Side chain swaps in a minibinder for the PH domain of Rho guanine nucleotide exchange factor 9

A tryptophan, set on a strand beside a tyrosine and a histidine, is the landmark of this site on the PH domain of rat Rho guanine nucleotide exchange factor 9. The structures and outcomes here reflect how a prediction model sees the interface, and none comes from an experiment.

Target sequence: ELIYTGEMAWIYQPYGRNQQRVFFLFDHQMVLCKKDLIRRDILYYKGRIDMDKYEVIDIEDGRDDDFNVSMKNAFKLHNKETEEVHLFFAKKLEEKIRWLRAFREERK

Starting binder: MSERERLVRELEEFLRVFMSIADAQAAERRARSGGRGSSGFVEVDDDTDEEMNKMFNERLRRLRRVQ

This is the structural model for those sequences.
Amino acid sequence: ELIYTGEMAWIYQPYGRNQQRVFFLFDHQMVLCKKDLIRRDILYYKGRIDMDKYEVIDIEDGRDDDFNVSMKNAFKLHNKETEEVHLFFAKKLEEKIRWLRAFREERK
Amino acid sequence: MSERERLVRELEEFLRVFMSIADAQAAERRARSGGRGSSGFVEVDDDTDEEMNKMFNERLRRLRRVQ
């Protein structure tokens, strides 16, 4: 079941670069895609995140020296077994709230 | 079942095939490097299967038209 979809900035692990990805949240997994540079309606499948292995963590705006970036409209997925982190930035606070609500729906 | 729901199901089934291939590649990489625990994240290299990506986009395009 598709719960929610949207585009966000994404950083994988502290050393990763900020990349734009389109995300599709399903039951138990989230799929990430990148847009074609020219044909923006074309997506490339880039991977998936097993939502059963990650916790959703809300992040306050303004502080996180570990990623060496300013936090705005951010949240992260944290894998407690591996300590891997995916950091997400929504364009608007409203979008962040919708994502957090969607993750809560996925967890039910 | 609505047409949107049917198209979403078809997309999920298609992605399952991608994930089985990516899972096999990730397991092989893990074995070569001495084993990390399960990451719960599978990442696919650029252009690993261009034809499957075309099929993915065809399904996506149909789903977008329903909305």

The 67-residue binder has two helices with loops and a short strand between them. That strand pairs with the target's backbone and places binder Phe41 against the target's Trp10, Tyr12, Ile49 and His86. The helices cover a largely hydrophobic surface that includes target Phe24, Phe26 and Tyr45. Every swap is in the binder, and each mutant is compared with the baseline, the best design so far.

Q: What happens when valine 8, in the first helix, is changed to alanine?

A: The mutant ranks about the same, so the baseline stays. Val8 packs against the target's Leu2, and the smaller alanine still reaches it. Valine's extra methyl groups seem dispensable for this contact.

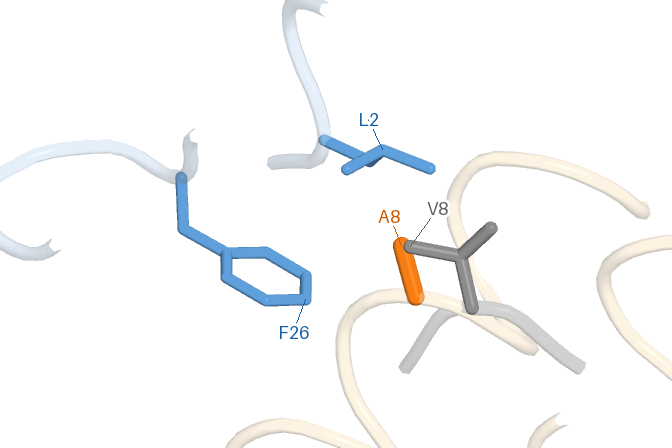
Valine 8 to alanine near target Leu2 and Phe26, with the old side chain in gray, the new one in orange and target residues in blue. Dashes in these pictures mark polar contacts in a single prediction; the text counts only contacts that most of the models share.

Q: How does arginine 36 to serine, in the loop before the strand, fare?

A: It is predicted to be harmless, with no gain, and is not kept. Neither side chain makes a lasting contact with the target, which probably explains why the positive charge is not missed.

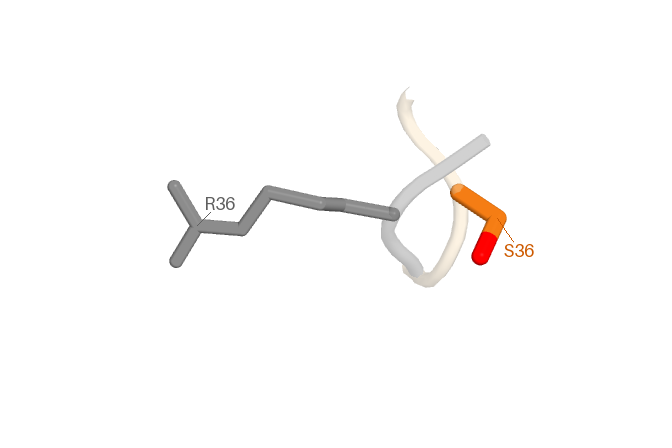
Arginine 36 to serine, with the old binder overlaid on the new pose and no target residue near enough to draw.

Q: What about valine 42 to alanine, on the strand?

A: The ranking hardly moves, and valine stays. Val42 packs against the target's Arg48 and shares a backbone hydrogen bond with it. Alanine gives up the packing but keeps the bond, suggesting that the main chain does the important work here.

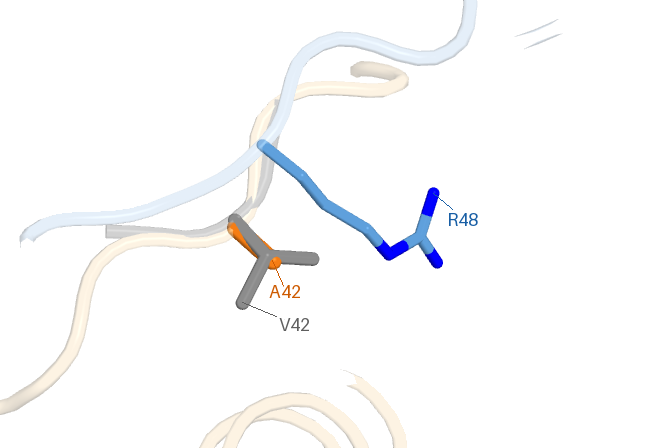
Valine 42 to alanine beside target Arg48.

Q: What does glutamate 43 to aspartate do, next along the strand?

A: Predicted binding is essentially unchanged, as is the baseline. Glu43 only grazes the target's Trp10, Lys46 and Gly47, and the shorter aspartate grazes just Lys46. There is apparently little to lose by shortening it.

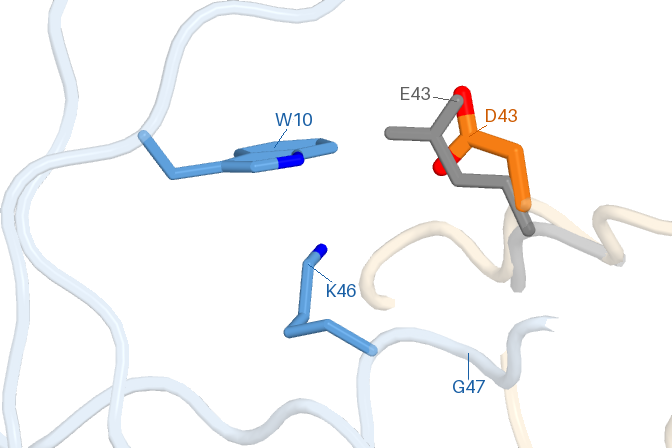
Glutamate 43 to aspartate near target Trp10, Lys46 and Gly47.

Q: What comes of methionine 19 to glutamine together with phenylalanine 41 to tyrosine?

A: This mutant ranks better and becomes the baseline. In the first helix, Met19 packs against the target's Gln29, Tyr45 and Arg48. Glutamine keeps the packing with Tyr45 and Arg48, and its amide hydrogen bonds to Gln29, a reasonable match for a partly polar spot.

On the strand, Tyr41 keeps phenylalanine's contacts with target Trp10, Tyr12, Ile49 and His86 and also reaches Leu32. Nearby, binder Ser39 gains a hydrogen bond to target Glu84. Since the swaps arrive together, neither can take the credit alone.

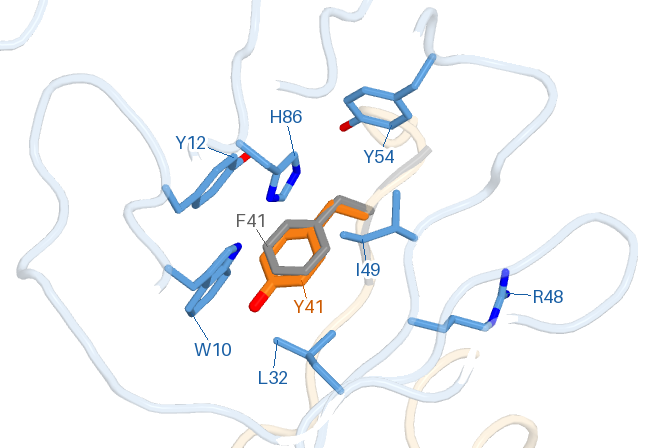
Phenylalanine 41 to tyrosine among target Trp10, Tyr12, Leu32, Arg48, Ile49, Tyr54 and His86.

Q: How does the design respond to aspartate 23 to glutamate, in the first helix?

A: The swap is predicted to boost binding greatly, and it is carried forward. Asp23 forms a salt bridge with the target's Arg48, whereas Glu23 has no stable target contact. The bond between binder Gln19 and target Gln29 also disappears. These contacts do not explain the gain. Glutamate generally suits a helix better than aspartate, so the benefit may lie within the binder itself.

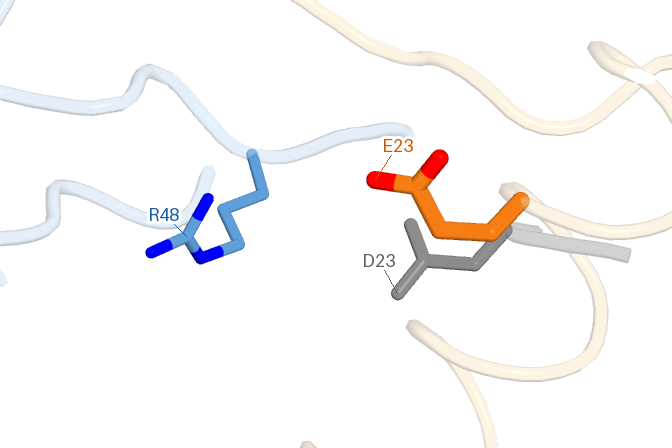
Aspartate 23 to glutamate near target Arg48.

Q: What is the effect of leucine 63 to methionine, in the second helix?

A: The mutant ranks far worse, and leucine stays. Leu63 only brushes the target's Leu2, while the longer methionine packs against it. Elsewhere, binder Glu12 loses its hydrogen bond to the backbone of target Glu1, and binder Asp47 loses a salt bridge with target Lys34, although binder Asp46 gains one with target Lys46. The longer side chain may gain its contact at the cost of the surrounding fit.

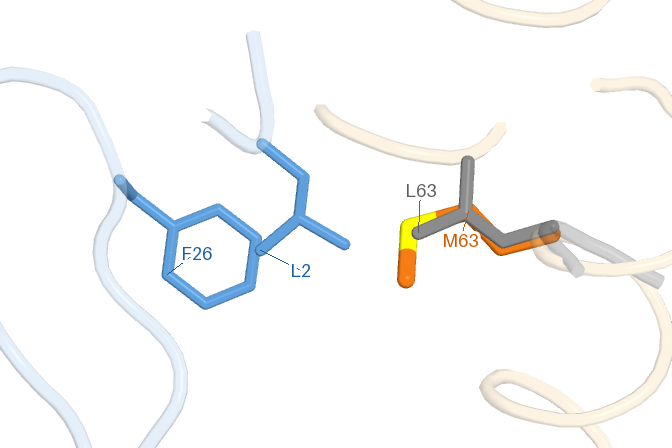
Leucine 63 to methionine near target Leu2 and Phe26, with the old binder overlaid on the new pose.

Q: What follows from glycine 40 to serine, just before the strand?

A: It is predicted to be very harmful and is dropped. Gly40 makes a backbone hydrogen bond with the target's Asp50. Serine bonds instead to target Tyr54, Asn79 and Glu84. Meanwhile binder Val42 loses its backbone bond to target Arg48, and binder Tyr41 comes off target Ile49. Glycine can adopt backbone shapes that other residues resist, and strand pairing here seems to depend on that freedom.

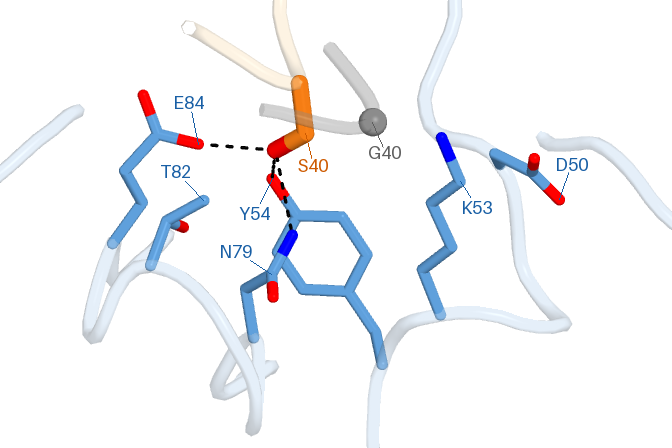
Glycine 40 to serine among target Asp50, Lys53, Tyr54, Asn79, Thr82 and Glu84.

Q: And glutamate 43 to alanine?

A: This one is predicted to be harmless but no help, so the baseline holds. Both side chains lie at the fringe of the target's Lys46 and Gly47. Together with the aspartate mutant, this suggests that neither length nor negative charge matters much at this position.

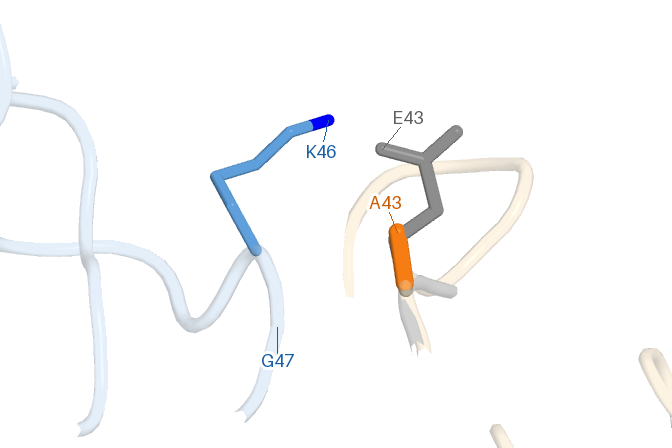
Glutamate 43 to alanine near target Lys46 and Gly47.

Q: How does arginine 61 to serine, in the second helix, turn out?

A: It is predicted to diminish binding sharply, and arginine is retained. In this baseline Arg61 makes only glancing contact with the target's Asp41 and Ile42, and serine only with Asp41, so direct contacts hardly account for the drop. Further off, binder Asn53 loses its hydrogen bond to the backbone of target Leu43. Serine's weaker preference for helices, or the loss of a positive charge near target Asp41, may contribute.

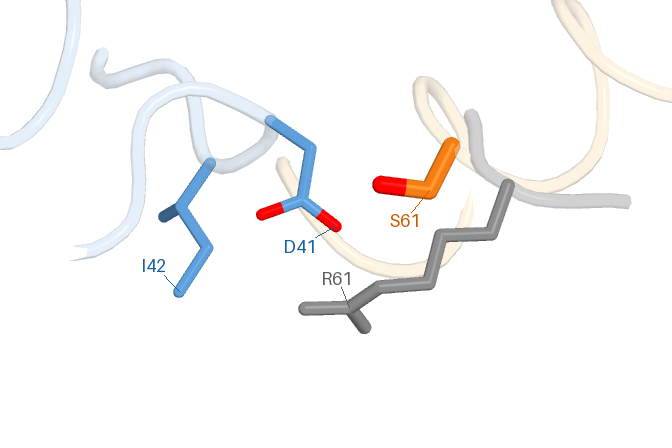
Arginine 61 to serine near target Asp41 and Ile42.

Q: What happens with serine 39 to asparagine, in the loop leading into the strand?

A: The design ranks much worse, so serine remains. Ser39 hydrogen bonds through its backbone to the target's Tyr54 and Asn79, and it also bonds to Glu84. Asparagine loses these bonds and merely skims target Lys53. The backbone pairing of binder Gly40 with target Asp50 and of binder Val42 with target Arg48 goes too. The larger amide probably does not fit this polar corner and pulls the strand out of place.

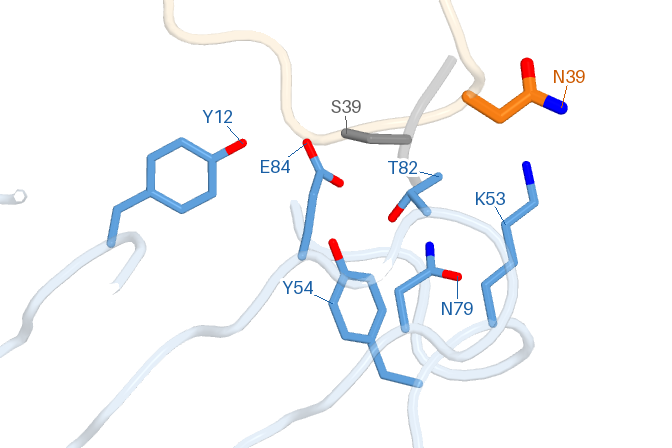
Serine 39 to asparagine among target Tyr12, Lys53, Tyr54, Asn79, Thr82 and Glu84.

Q: What does asparagine 53 to leucine do in the second helix?

A: It is predicted to be helpful, and this mutant is the new baseline. Asn53 hydrogen bonds to the backbone of the target's Leu43 and packs against Tyr44, while leucine makes only light contact with Tyr45.

The first helix's contacts shift as well. Binder Arg4 now bonds to the backbone of target Leu2, binder Leu11 packs on target Phe26, and binder Val8 moves from target Leu2 to Glu1. Leucine favors helices, so the gain may come from a steadier or better seated helix pair more than from its own contact.

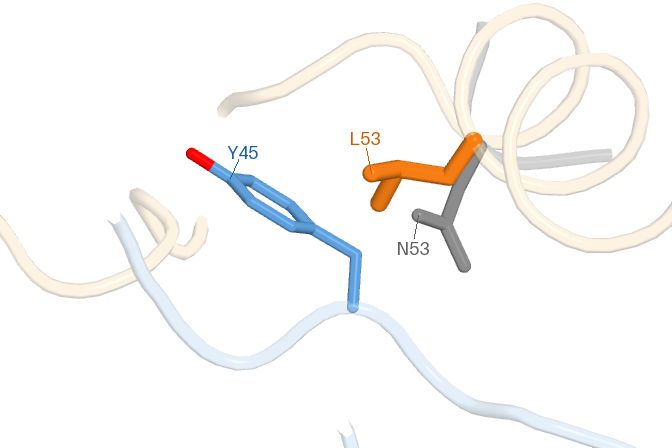
Asparagine 53 to leucine near target Tyr45, with the old binder overlaid on the new pose.

Q: How does leucine 15 to phenylalanine, in the first helix, compare?

A: It ranks far below the baseline and is discarded. Leu15 packs against the target's Phe26, Gln29 and Val31. The ring leaves Gln29 and spreads across target Phe24, Phe26, Val31, Cys33 and Tyr45, but the contacts just gained by binder Arg4, Val8 and Leu11 vanish. Hydrophobic chemistry suits this patch, so the likely trouble is bulk that shifts the helix.

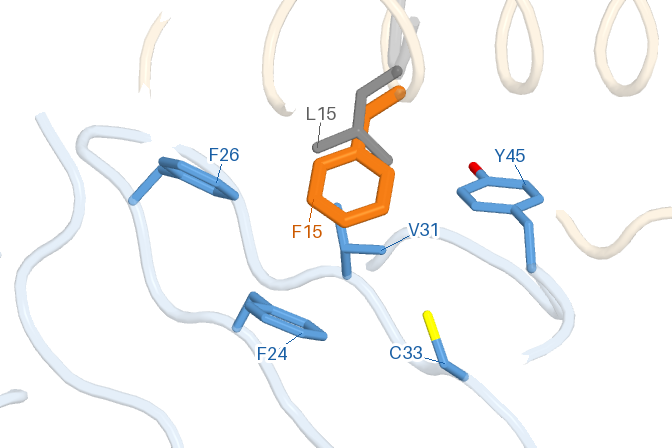
Leucine 15 to phenylalanine among target Phe24, Phe26, Val31, Cys33 and Tyr45, with the old binder overlaid on the new pose.

Q: What about glutamate 12 to proline, in the same helix?

A: Predicted binding is greatly diminished, and the baseline stands. Glu12 hydrogen bonds to the backbone of the target's Glu1. With proline, the binder cannot be placed on the target with confidence, so there are no reliable new contacts to read. Proline cannot make that side chain bond, and it probably disrupts the helix too.

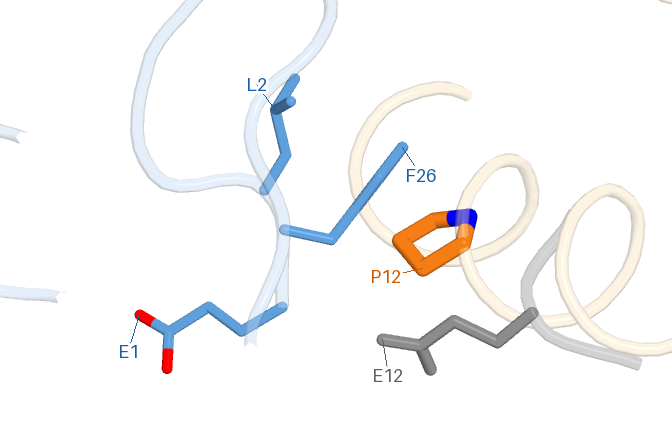
Glutamate 12 to proline near target Glu1, Leu2 and Phe26.

Q: What results from combining glutamate 12 to leucine with leucine 63 to tryptophan?

A: The pair is predicted to be very harmful, and neither swap is kept. Leu12 trades the hydrogen bond to target Glu1 for packing on target Phe26. In this baseline Leu63 packs against the target's Leu2 and Phe24, whereas tryptophan keeps Leu2, leaves Phe24 and reaches Thr5. Binder Arg4, Val8 and Leu11 again lose their baseline contacts. This mutant alone cannot show which swap is responsible.

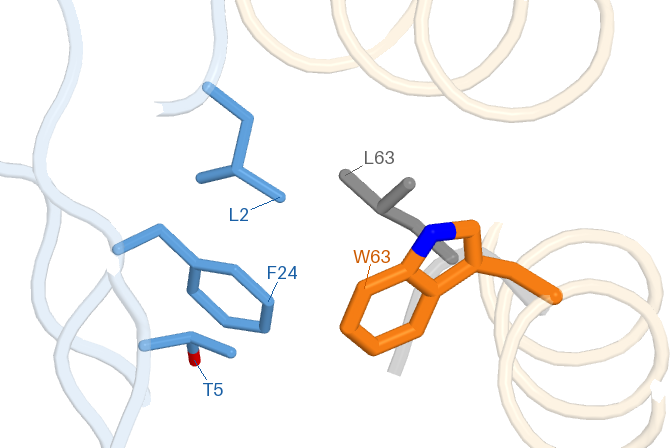
Leucine 63 to tryptophan near target Leu2, Thr5 and Phe24.

Q: How does glutamate 12 to leucine do by itself?

A: It also ranks far worse and is set aside. Leucine again gives up the bond to target Glu1 and settles on target Phe26, while binder Leu11 and Leu15 both lose their packing on that ring. It may be crowding out its neighbors. Both leucine and proline remove glutamate's hydrogen bond, which suggests that this polar link helps position the helix.

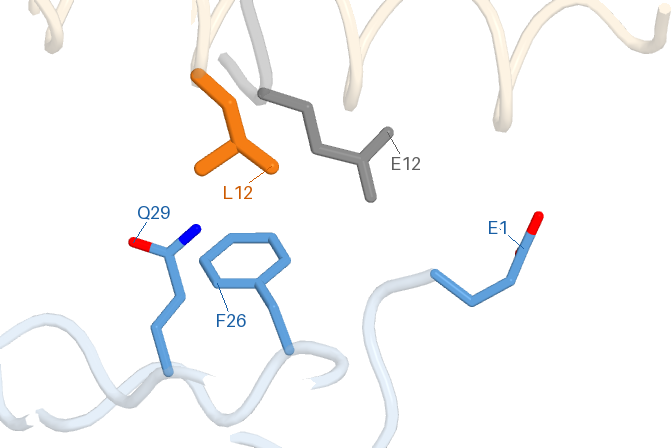
Glutamate 12 to leucine near target Glu1, Phe26 and Gln29.

Q: What does glycine 40 to serine do now that the baseline carries Leu53?

A: Once more it is predicted to diminish binding severely, and glycine stays. Serine again exchanges the backbone bond with target Asp50 for bonds to target Tyr54, Asn79 and Glu84. Seeing this in two backgrounds strengthens the inference that new polar contacts cannot replace the geometry glycine allows.

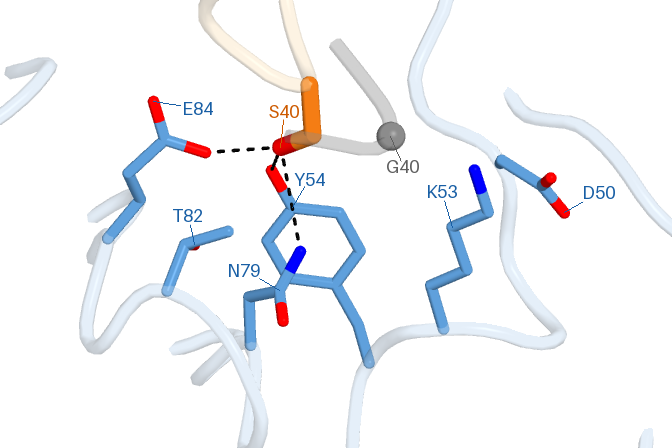
Glycine 40 to serine in the Leu53 background, among target Asp50, Lys53, Tyr54, Asn79, Thr82 and Glu84.

Q: And leucine 63 to tryptophan on its own?

A: The mutant ranks much worse and is not adopted. Leucine fits against the target's Leu2 and Phe24, but with tryptophan the prediction yields no trustworthy arrangement of the complex. Since methionine also fares poorly, the space seems suited to leucine's compact, branched shape. Each swap of the earlier pair is thus predicted to be harmful alone.

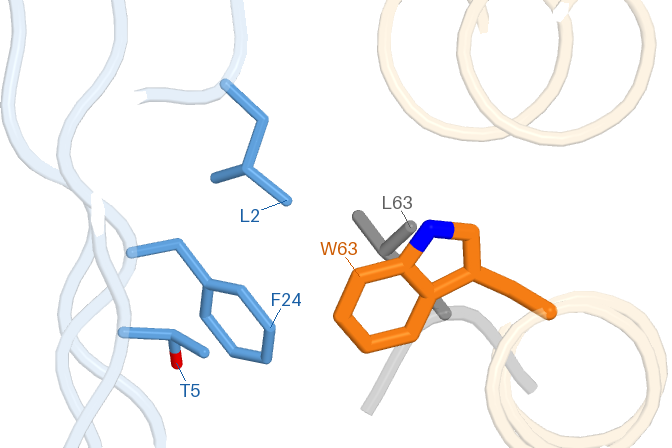
Leucine 63 to tryptophan as a single swap, near target Leu2, Thr5 and Phe24.

Q: What happens when leucine 60, in the second helix, is changed to arginine?

A: The swap is predicted to be strongly harmful, and the baseline is unchanged. Leu60 packs on the target's Phe24, and with arginine the binder's position becomes uncertain. A long, charged side chain is probably costly to bury against this hydrophobic surface.

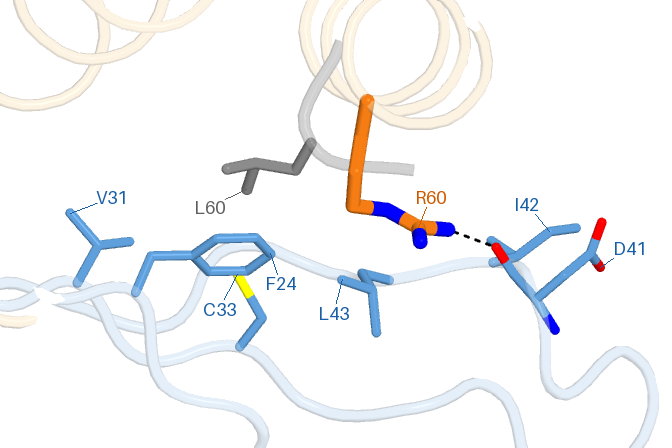
Leucine 60 to arginine near target Phe24, Val31, Cys33, Asp41, Ile42 and Leu43.

The best design overall carries methionine 19 to glutamine, aspartate 23 to glutamate, phenylalanine 41 to tyrosine and asparagine 53 to leucine. It ranks far better than the starting binder, and its interface is predicted with confidence.

Final binder: MSERERLVRELEEFLRVFQSIAEAQAAERRARSGGRGSSGYVEVDDDTDEEMLKMFNERLRRLRRVQ

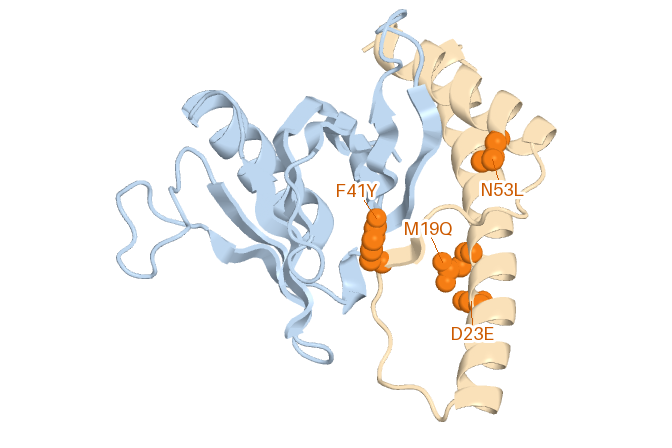
The whole final complex, with the target in pale blue, the binder in pale orange and the side chains that differ from the start as orange spheres.

Q: What does this target want from a binder?

A: The predictions favor a short strand paired with the target's backbone at Asp50, Arg48 and Lys46, entered through a small serine at binder position 39 and a glycine at 40. An aromatic ring at binder position 41 rests against target Trp10, Tyr12, Ile49 and His86. Tyrosine there is favored in combination with glutamine at 19, though the two are never tested apart.

On the helices, the predictions favor leucine at binder positions 15, 60 and 63, covering target Phe26, Val31, Phe24 and Leu2. They also favor Glu12, bonded to the backbone of target Glu1, and Arg61, which in the final model forms a salt bridge with target Asp41. The binder's Glu23 and Leu53 are preferred despite little direct contact, perhaps because they support the helices. Binder positions 8, 36, 42 and 43 tolerate the smaller side chains tried.

The predictions argue against larger residues at binder positions 39 and 40, longer or bulkier ones at 15 and 63, a positive charge at 60, serine at 61, and proline or leucine at 12. Added contacts at one position tend not to help when they come at the expense of the strand pairing or the seating of the helices.